Engineer: A loop methionine, set between a tyrosine and an isoleucine, stands out at this site on a TFIIS-type domain-containing protein from a marine sediment metagenome.

The target sequence is: MFEDLVKIKKQGKYIENANPNICPYCNSFSITQYAIRQLSPETYERIAKCGMCNKEWHIIYDRYMISATIVF

The starting nanobody is: QVQLQESGGGLVQAGGSLRLSCAASGSISSDDVMGWYRQAPGKQRELVAVIREGRTKYADSVKGRFTISRDNAKNTVYLQMDSLRPEDTAVYYCNANRFLPDFQSYWGQGTQVTVSS

Predicted complex (target, then binder):
Amino acid sequence: MFEDLVKIKKQGKYIENANPNICPYCNSFSITQYAIRQLSPETYERIAKCGMCNKEWHIIYDRYMISATIVF
Amino acid sequence: QVQLQESGGGLVQAGGSLRLSCAASGSISSDDVMGWYRQAPGKQRELVAVIREGRTKYADSVKGRFTISRDNAKNTVYLQMDSLRPEDTAVYYCNANRFLPDFQSYWGQGTQVTVSS
């Protein structure tokens, strides 16, 4: 978990404590999330796509799905 | 399908308290993440609090003043808001996120909370 987040922070832009229901580019609520993958015992990754602007990003969740980090 | 109905909003003086309720209809399980978001005029909707299986997370601005809780038997989530401030004025939205098998997100219509100084 900690190591995975450090790798993400080193690679680029991210938003911690994100709202997973809103597109970070256009603020639309038209979001599809798919392709769930467990990165570690404590973290999951999903791919999200906006139905309005068609941009994609990654969301890293804790294992309880209550904390989200958006990764660009 | 899931429908969410908020109640408990209103006008309150600074320092006061309100308790918001969100009743869910349809099949909601303890595995769904439920929570409260708020939106002030001209601002983005922001996370206030979320709860899943007894684990909670709060926005820093409300920690120590707001408490989220959930009654699984009633399919209802609550937000106890104490020590209210004028900057807490917003429309408060109930949210439920289901992650499996596919991501599904459900929203209530919102309830207005206004805190006067």
């Amino acid at each position: 978990m900690f190591e995975d987040l450090v790798k993400i922070k080193k690679q680029g832009k991210y938003i911690e404590n994100a709202n997973p229901n809103i597109c970070p580019y256009c603020n639309s609520f038209s979001i599809t999330q798919y392709a769930i993958r467990q990165l570690s015992p404590e973290t999951y990754e999903r791919i999200a796509k906006c139905g309005m602007c068609n941009k994609e990003w990654h969301i890293i969740y804790d294992r309880y799905m209550i904390s989200a980090t958006i990764v660009f | 399908q899931v429908q969410l109905q908020e109640s408990g909003g209103g006008l309150v003086q600074a320092g006061g308290s309100l308790r918001l309720s969100c009743a869910a209809s349809g099949s909601i399980s303890s595995d769904d993440v439920m929570g409260w978001y708020r939106q002030a005029p001209g601002k983005q909707r922001e996370l206030v609090a979320v709860i899943r299986e007894g684990r909670t997370k709060y926005a820093d601005s409300v920690k120590g003043r707001f408490t989220i809780s959930r009654d699984n038997a009633k399919n209802t989530v609550y937000l106890q808001m104490d020590s209210l401030r004028p900057e807490d004025t917003a429309v408060y939205y109930c949210n439920a996120n289901r992650f499996l098998p596919d991501f599904q997100s459900y929203w209530g219509q919102g309830t207005q909370v206004t805190v006067s100084s």

Numbering runs sequentially along each chain, with no antibody scheme. How do the two meet?

Analyst: Every binding verdict here rests on computed structures, with nothing measured. The binder's CDR1 and CDR2 loops meet the target's Tyr64, Met65 and Ile66. CDR3 reaches target Asn21, Gln33, Arg46, Tyr61 and Met65, while the framework touches target Asn19, Asn21, Asn27 and Phe29. Each candidate mutates the binder and is compared with the baseline, the best design so far.

Engineer: What comes of valine 33 to tyrosine in CDR1, with phenylalanine 103 to glutamate in CDR3?

Analyst: The pair is predicted to impair binding and is dropped. Binder Val33 rests against target Met65 and Ile66, and binder Phe103 against target Gln33. The candidate cannot be placed reliably, so crowding at 33 and the missing ring at 103 are only possible causes.

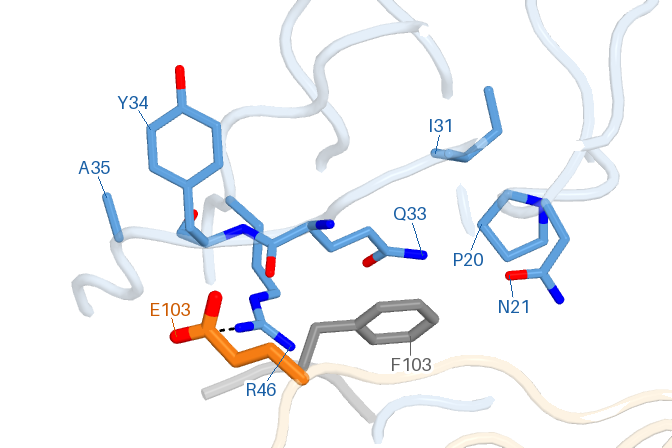
Phenylalanine 103 to glutamate, with the old side chain gray, the new one orange, and target residues including Asn21, Gln33 and Arg46 blue. In every panel, a dashed line is a polar contact in that particular model; the text counts only contacts that most of the models share.

Engineer: And arginine 55 to phenylalanine and threonine 56 to leucine in CDR2, plus phenylalanine 99 to histidine in CDR3?

Analyst: Predicted affinity decreases, so the baseline stands. Binder Arg55 hydrogen-bonds to target Tyr64, Thr56 grazes target Ile66, and Phe99 lies against target Tyr61 and Met65. Phenylalanine cannot supply that bond, and histidine is more polar than the ring it replaces, but the new contacts are uncertain.

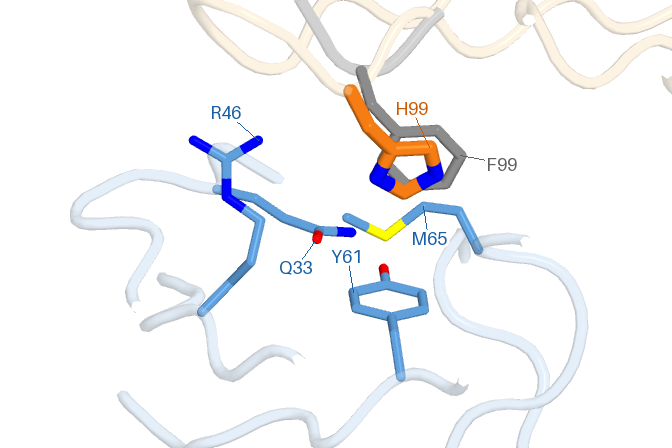
Phenylalanine 99 to histidine, beside target Gln33, Arg46, Tyr61 and Met65.

Engineer: What about leucine 100 to glycine, alone in CDR3?

Analyst: It is predicted to improve binding and becomes the baseline. The leucine has no lasting contact, whereas the glycine backbone hydrogen-bonds to target Arg46, replacing a bond from binder Phe99. Binder Phe103 gains a backbone-to-backbone bond with target Gln33, although some packing on target Tyr64 and Ile66 goes. Glycine's flexibility may let the loop settle differently.

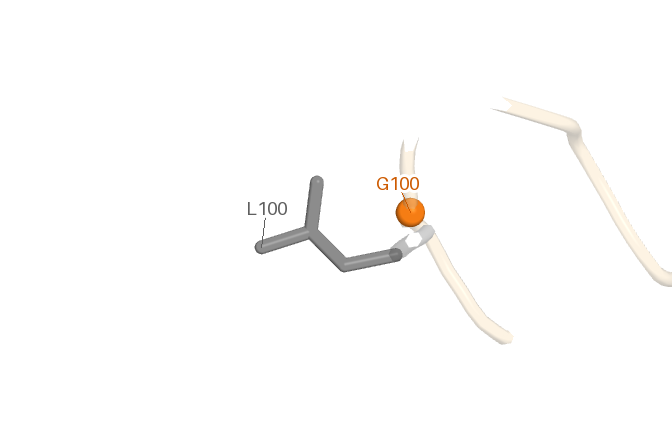
Leucine 100 to glycine, with no target residue near enough to be drawn.

Engineer: Suppose CDR3 takes asparagine 97 to aspartate and glycine 100 to leucine.

Analyst: That is a far poorer predicted binder, and it is discarded. The leucine undoes the previous mutation, while aspartate puts a charge where binder Asn97 hydrogen-bonds to target Asn21 and removes the amide's donor group. With no dependable arrangement, their shares remain unclear.

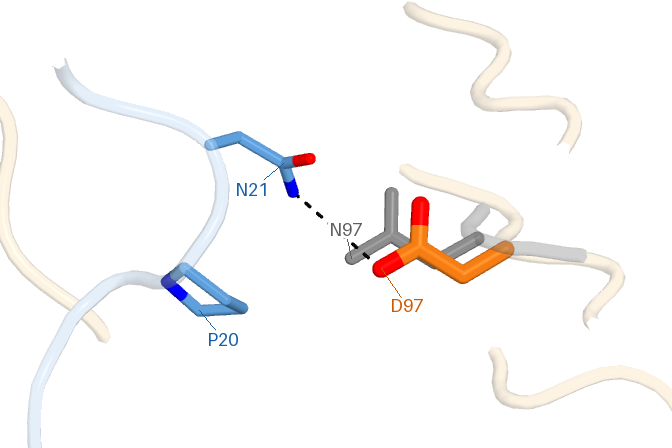
Asparagine 97 to aspartate, near target Pro20 and Asn21.

Engineer: How do phenylalanine 103 to tyrosine and serine 105 to tyrosine fare?

Analyst: The predicted effect is strongly negative, and neither is kept. In CDR3, binder Phe103 lies on target Gln33, and the small Ser105 hydrogen-bonds to target Asn21. A ring may not fit in the serine's space, though the complex is too uncertain to show it.

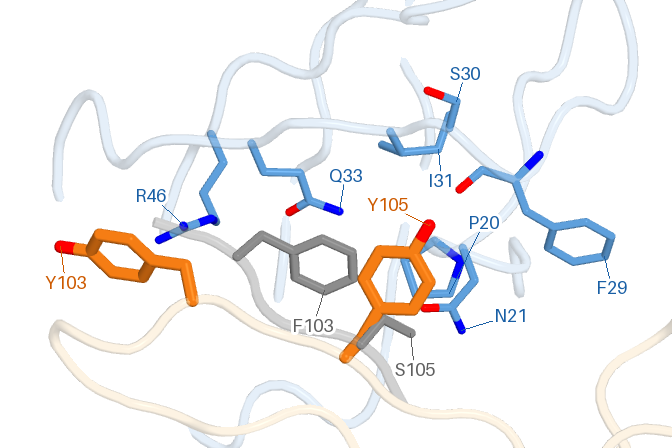
Phenylalanine 103 to tyrosine and serine 105 to tyrosine, overlaid on the baseline pose near target Asn21, Phe29 and Gln33.

Engineer: What of asparagine 95 to histidine with glycine 100 to asparagine, both in CDR3?

Analyst: Predicted affinity decreases sharply, leaving the baseline in place. Binder Asn95 only brushes target Asn21, and the Gly100 backbone bonds to target Arg46. Both replacements are larger and could distort the loop, but no trustworthy pose emerges.

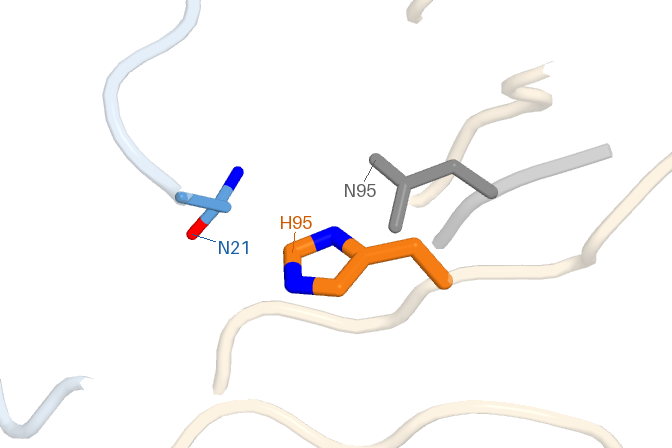
Asparagine 95 to histidine, next to target Asn21.

Engineer: And arginine 52 to proline in CDR2, with serine 105 to proline?

Analyst: They are computed to be highly unfavorable and are set aside. Binder Arg52 hydrogen-bonds to the backbone of target Tyr64, and Ser105 to target Asn21. Proline offers neither side-chain bond and constrains the backbone, a plausible explanation given that the new geometry is unresolved.

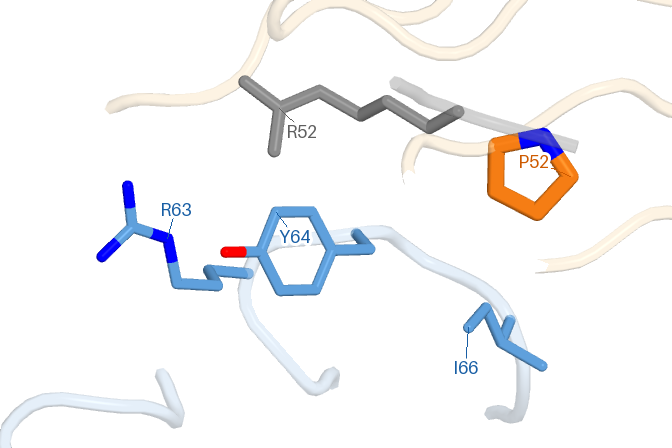
Arginine 52 to proline, by target Arg63, Tyr64 and Ile66.

Engineer: What does aspartate 31 to isoleucine in CDR1 do alongside phenylalanine 103 to tyrosine?

Analyst: It gives a poorer predicted binder, so the baseline holds. Binder Asp31 has no stable partner, while Phe103 both touches and backbone-bonds to target Gln33. Tyrosine at 103 again appears in a candidate with no reliable placement, which casts suspicion on its hydroxyl without isolating it.

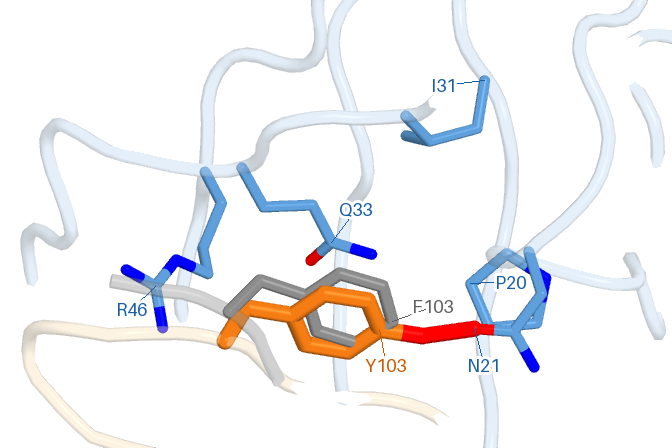
Phenylalanine 103 to tyrosine, among target Asn21, Ile31, Gln33 and Arg46.

Engineer: Consider arginine 55 to glutamate with asparagine 95 to threonine.

Analyst: These are predicted to impair binding severely, and both are dropped. Binder Arg55 leans on and hydrogen-bonds to target Tyr64, while Asn95 skims target Asn21. Charge reversal at 55 or branching at 95 could be responsible, but the new contacts cannot be read.

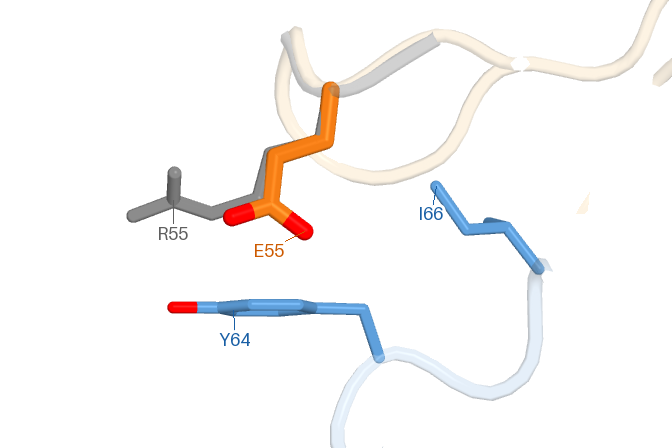
Arginine 55 to glutamate, overlaid on the baseline pose beside target Tyr64 and Ile66.

Engineer: And glycine 100 to phenylalanine by itself?

Analyst: The predicted effect is negative, so glycine stays. The ring finds target Ile36, Tyr44 and Met65, and some packing on target Tyr64 and Ile66 returns. However, the backbone bonds from binder position 100 to target Arg46 and from Phe103 to target Gln33 disappear. As with leucine, loop shape seems to matter more here than hydrophobic bulk.

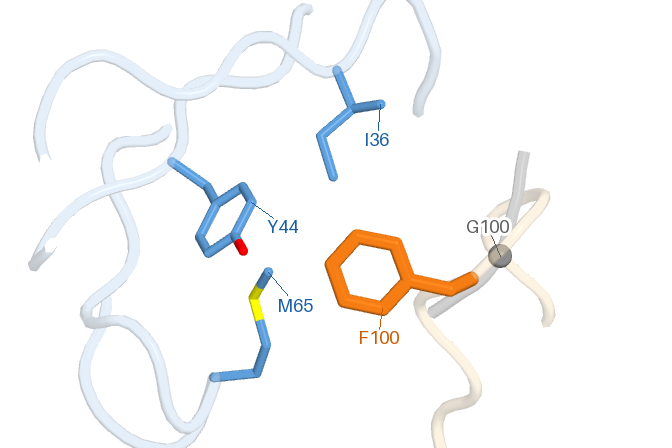
Glycine 100 to phenylalanine, with target Ile36, Tyr44 and Met65.

Engineer: What follows from arginine 55 to histidine and phenylalanine 99 to methionine?

Analyst: Predicted affinity increases, and both join the baseline. Binder His55 still rests on target Tyr64, without the hydrogen bond. Met99 keeps the phenylalanine's contacts with target Arg46, Tyr61 and Met65, and binder Phe103 now reaches target Ile31. Flexible methionine may fit that patch more easily, but either mutation could carry the gain.

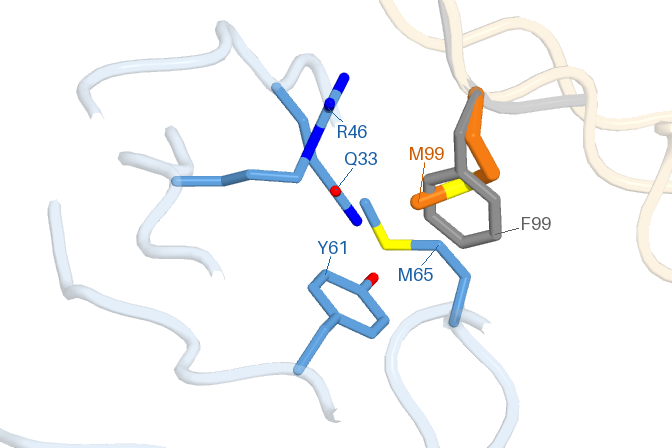
Phenylalanine 99 to methionine, near target Gln33, Arg46, Tyr61 and Met65.

Engineer: How about asparagine 97 to leucine and methionine 99 to glutamine?

Analyst: That combination is computed to be very unfavorable and is not kept. Binder Leu97 touches target Gln33 instead of bonding to target Asn21. Gln99 hydrogen-bonds to target Arg46 but leaves target Tyr61, and binder Gly100 loses its own bond to that arginine. The site appears to prefer a polar 97 and a nonpolar 99.

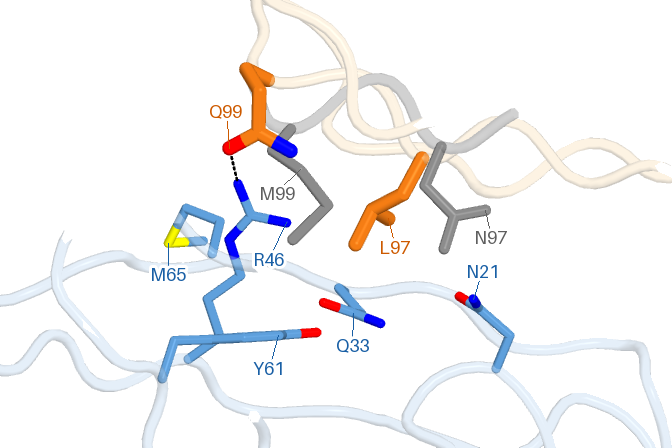
Asparagine 97 to leucine and methionine 99 to glutamine, with target Asn21, Gln33, Arg46, Tyr61 and Met65.

Engineer: Take valine 33 to lysine, with lysine 57 to asparagine and alanine 59 to glycine in CDR2.

Analyst: This is a better predicted binder and the new baseline. Where valine simply touches target Met65, binder Lys33 hydrogen-bonds to its backbone and lies against target Ile66. Asn57 retains the bond to target Asn17 and adds one to the Ile66 backbone. Gly59 makes only glancing contact, yet binder Leu47, Tyr58 and Asp60 all engage target Asn17, while binder Tyr37 and Asn95 lose bonds to target Asn21. The smaller CDR2 residues may allow a closer approach, though no mutation is isolated.

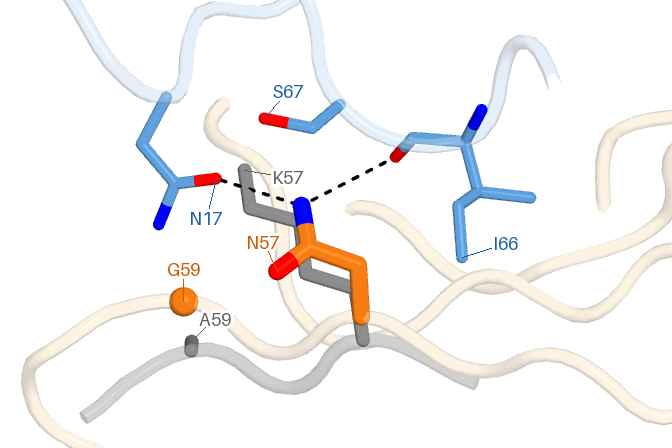
Lysine 57 to asparagine and alanine 59 to glycine, beside target Asn17, Ile66 and Ser67.

Engineer: And lysine 33 to arginine, with proline 101 to serine in CDR3?

Analyst: Predicted affinity is essentially unchanged, so the baseline remains. Binder Arg33 preserves the bond to the target's Met65 backbone, touching target Pro20 instead of Ile66. Ser101 bonds to target Arg46 through its backbone just as proline does, which probably explains the tolerance.

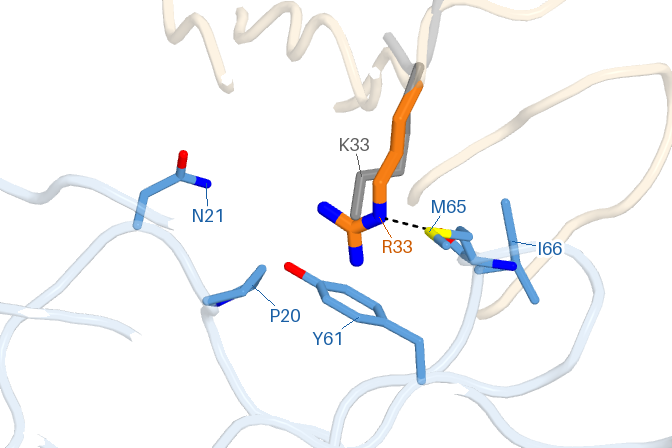
Lysine 33 to arginine, near target Pro20, Met65 and Ile66.

Engineer: What happens with aspartate 31 to serine and phenylalanine 103 to tryptophan?

Analyst: The predicted effect is positive, and both are carried forward. Binder Phe103 touches only target Gln33, whereas the broader tryptophan spans target Asn21, Ile31, Thr32 and Gln33. Position 31 has no persistent contact either way. The ring is thus the likelier cause, although removing a negative charge may contribute.

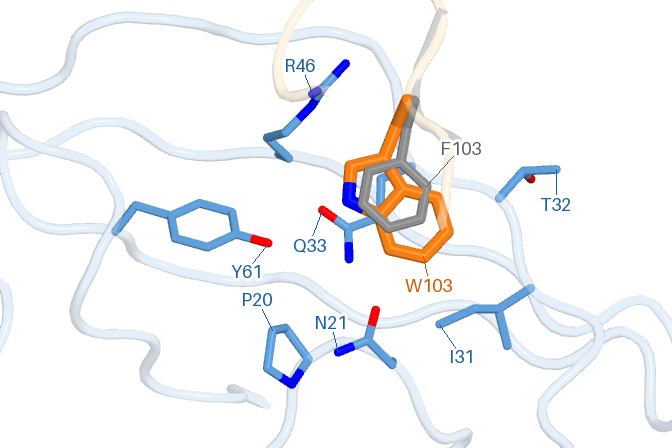
Phenylalanine 103 to tryptophan, with target Asn21, Ile31, Thr32 and Gln33.

Engineer: What about histidine 55 to arginine and asparagine 57 to lysine, the starting residues?

Analyst: Predicted affinity decreases steeply, and the baseline is retained. Binder Arg55 regains its bond to target Tyr64, but Lys57 merely touches target Ile66, without asparagine's bonds to that residue and to target Asn17. Framework contacts with target Asn17, Asn19 and Asn27 also go. The longer lysine may no longer suit the way the binder now sits.

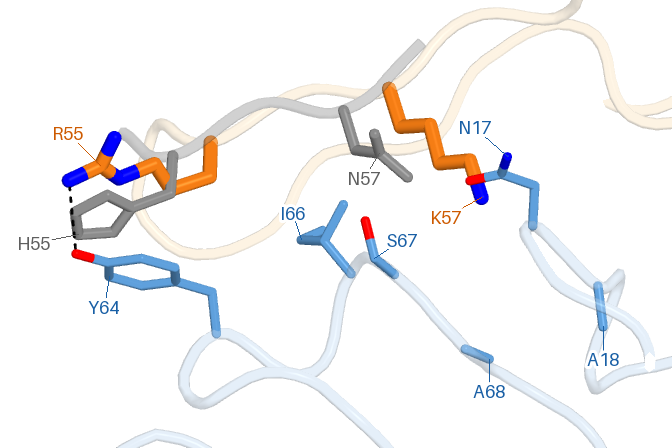
Histidine 55 to arginine and asparagine 57 to lysine, by target Asn17, Tyr64, Ile66 and Ser67.

Engineer: And arginine 52 to glutamate with asparagine 57 to methionine?

Analyst: The result is a much poorer predicted binder, also discarded. Glutamate cannot donate the bond that binder Arg52 makes to the target's Tyr64 backbone, and methionine lacks the amide that suits target Asn17 and the Ile66 backbone. This is chemical inference, since the candidate has no convincing placement.

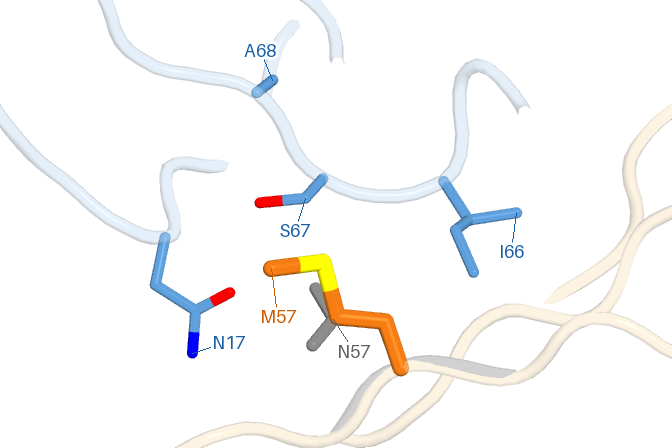
Asparagine 57 to methionine, overlaid on the baseline pose near target Asn17, Ile66 and Ser67.

Engineer: How do histidine 55 to tyrosine and tryptophan 103 to tyrosine compare with the baseline?

Analyst: They are computed to be unfavorable, and neither is adopted. Binder Tyr55 rests on target Tyr64 as histidine does. Tyr103 hydrogen-bonds to target Asn21 and Gln33, but its packing shrinks to Gln33 alone. The added bonds apparently do not replace tryptophan's coverage, though position 55 may share the blame.

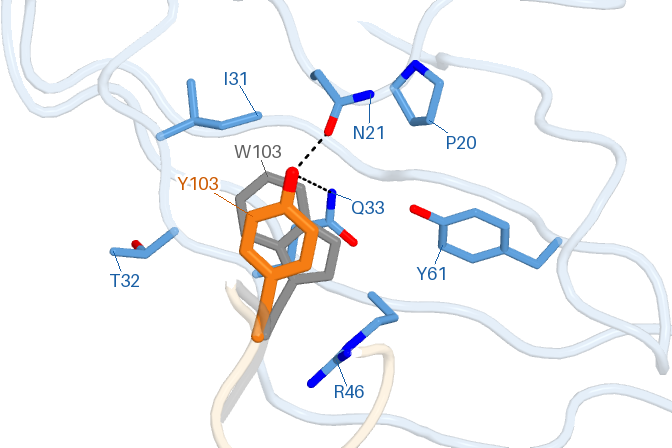
Tryptophan 103 to tyrosine, among target Asn21, Ile31, Thr32 and Gln33.

Engineer: Which design is best overall?

Analyst: The baseline carrying Ser31, Lys33, His55, Asn57, Gly59, Met99, Gly100 and Trp103. It is a far better predicted binder than the start, with a confidently modelled interface.

Its sequence is: QVQLQESGGGLVQAGGSLRLSCAASGSISSSDKMGWYRQAPGKQRELVAVIREGHTNYGDSVKGRFTISRDNAKNTVYLQMDSLRPEDTAVYYCNANRMGPDWQSYWGQGTQVTVSS

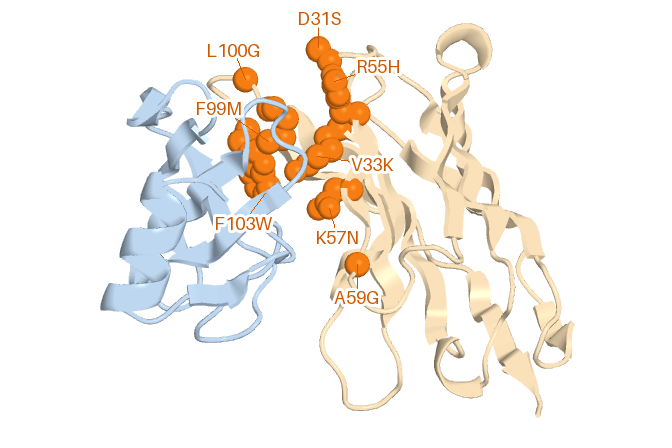
The whole final complex, with the target pale blue, the binder pale orange, and side chains that differ from the start as orange spheres.

Engineer: So what does this target want from a binder?

Analyst: In CDR3, the predictions favor a broad tryptophan at 103 over target Ile31 to Gln33, a nonpolar residue such as methionine at 99 against target Tyr61 and Met65, and glycine at 100, where the backbone meets target Arg46. Small polar residues at binder 97 and 105 serve target Asn21.

Around the target's Tyr64 to Ile66, they favor donors to the backbone: binder lysine or arginine at 33, arginine at 52 and asparagine at 57. These come with histidine at 55 against target Tyr64 and glycine at 59 near target Asn17, while the framework covers target Asn19, Asn27 and Phe29.

The predictions argue most directly against bulk at binder position 100. From combined mutations, they also discourage acidic residues at 52, 55, 97 or 103, proline at 52 or 105, a polar 99, tyrosine at 103, and long side chains at 57.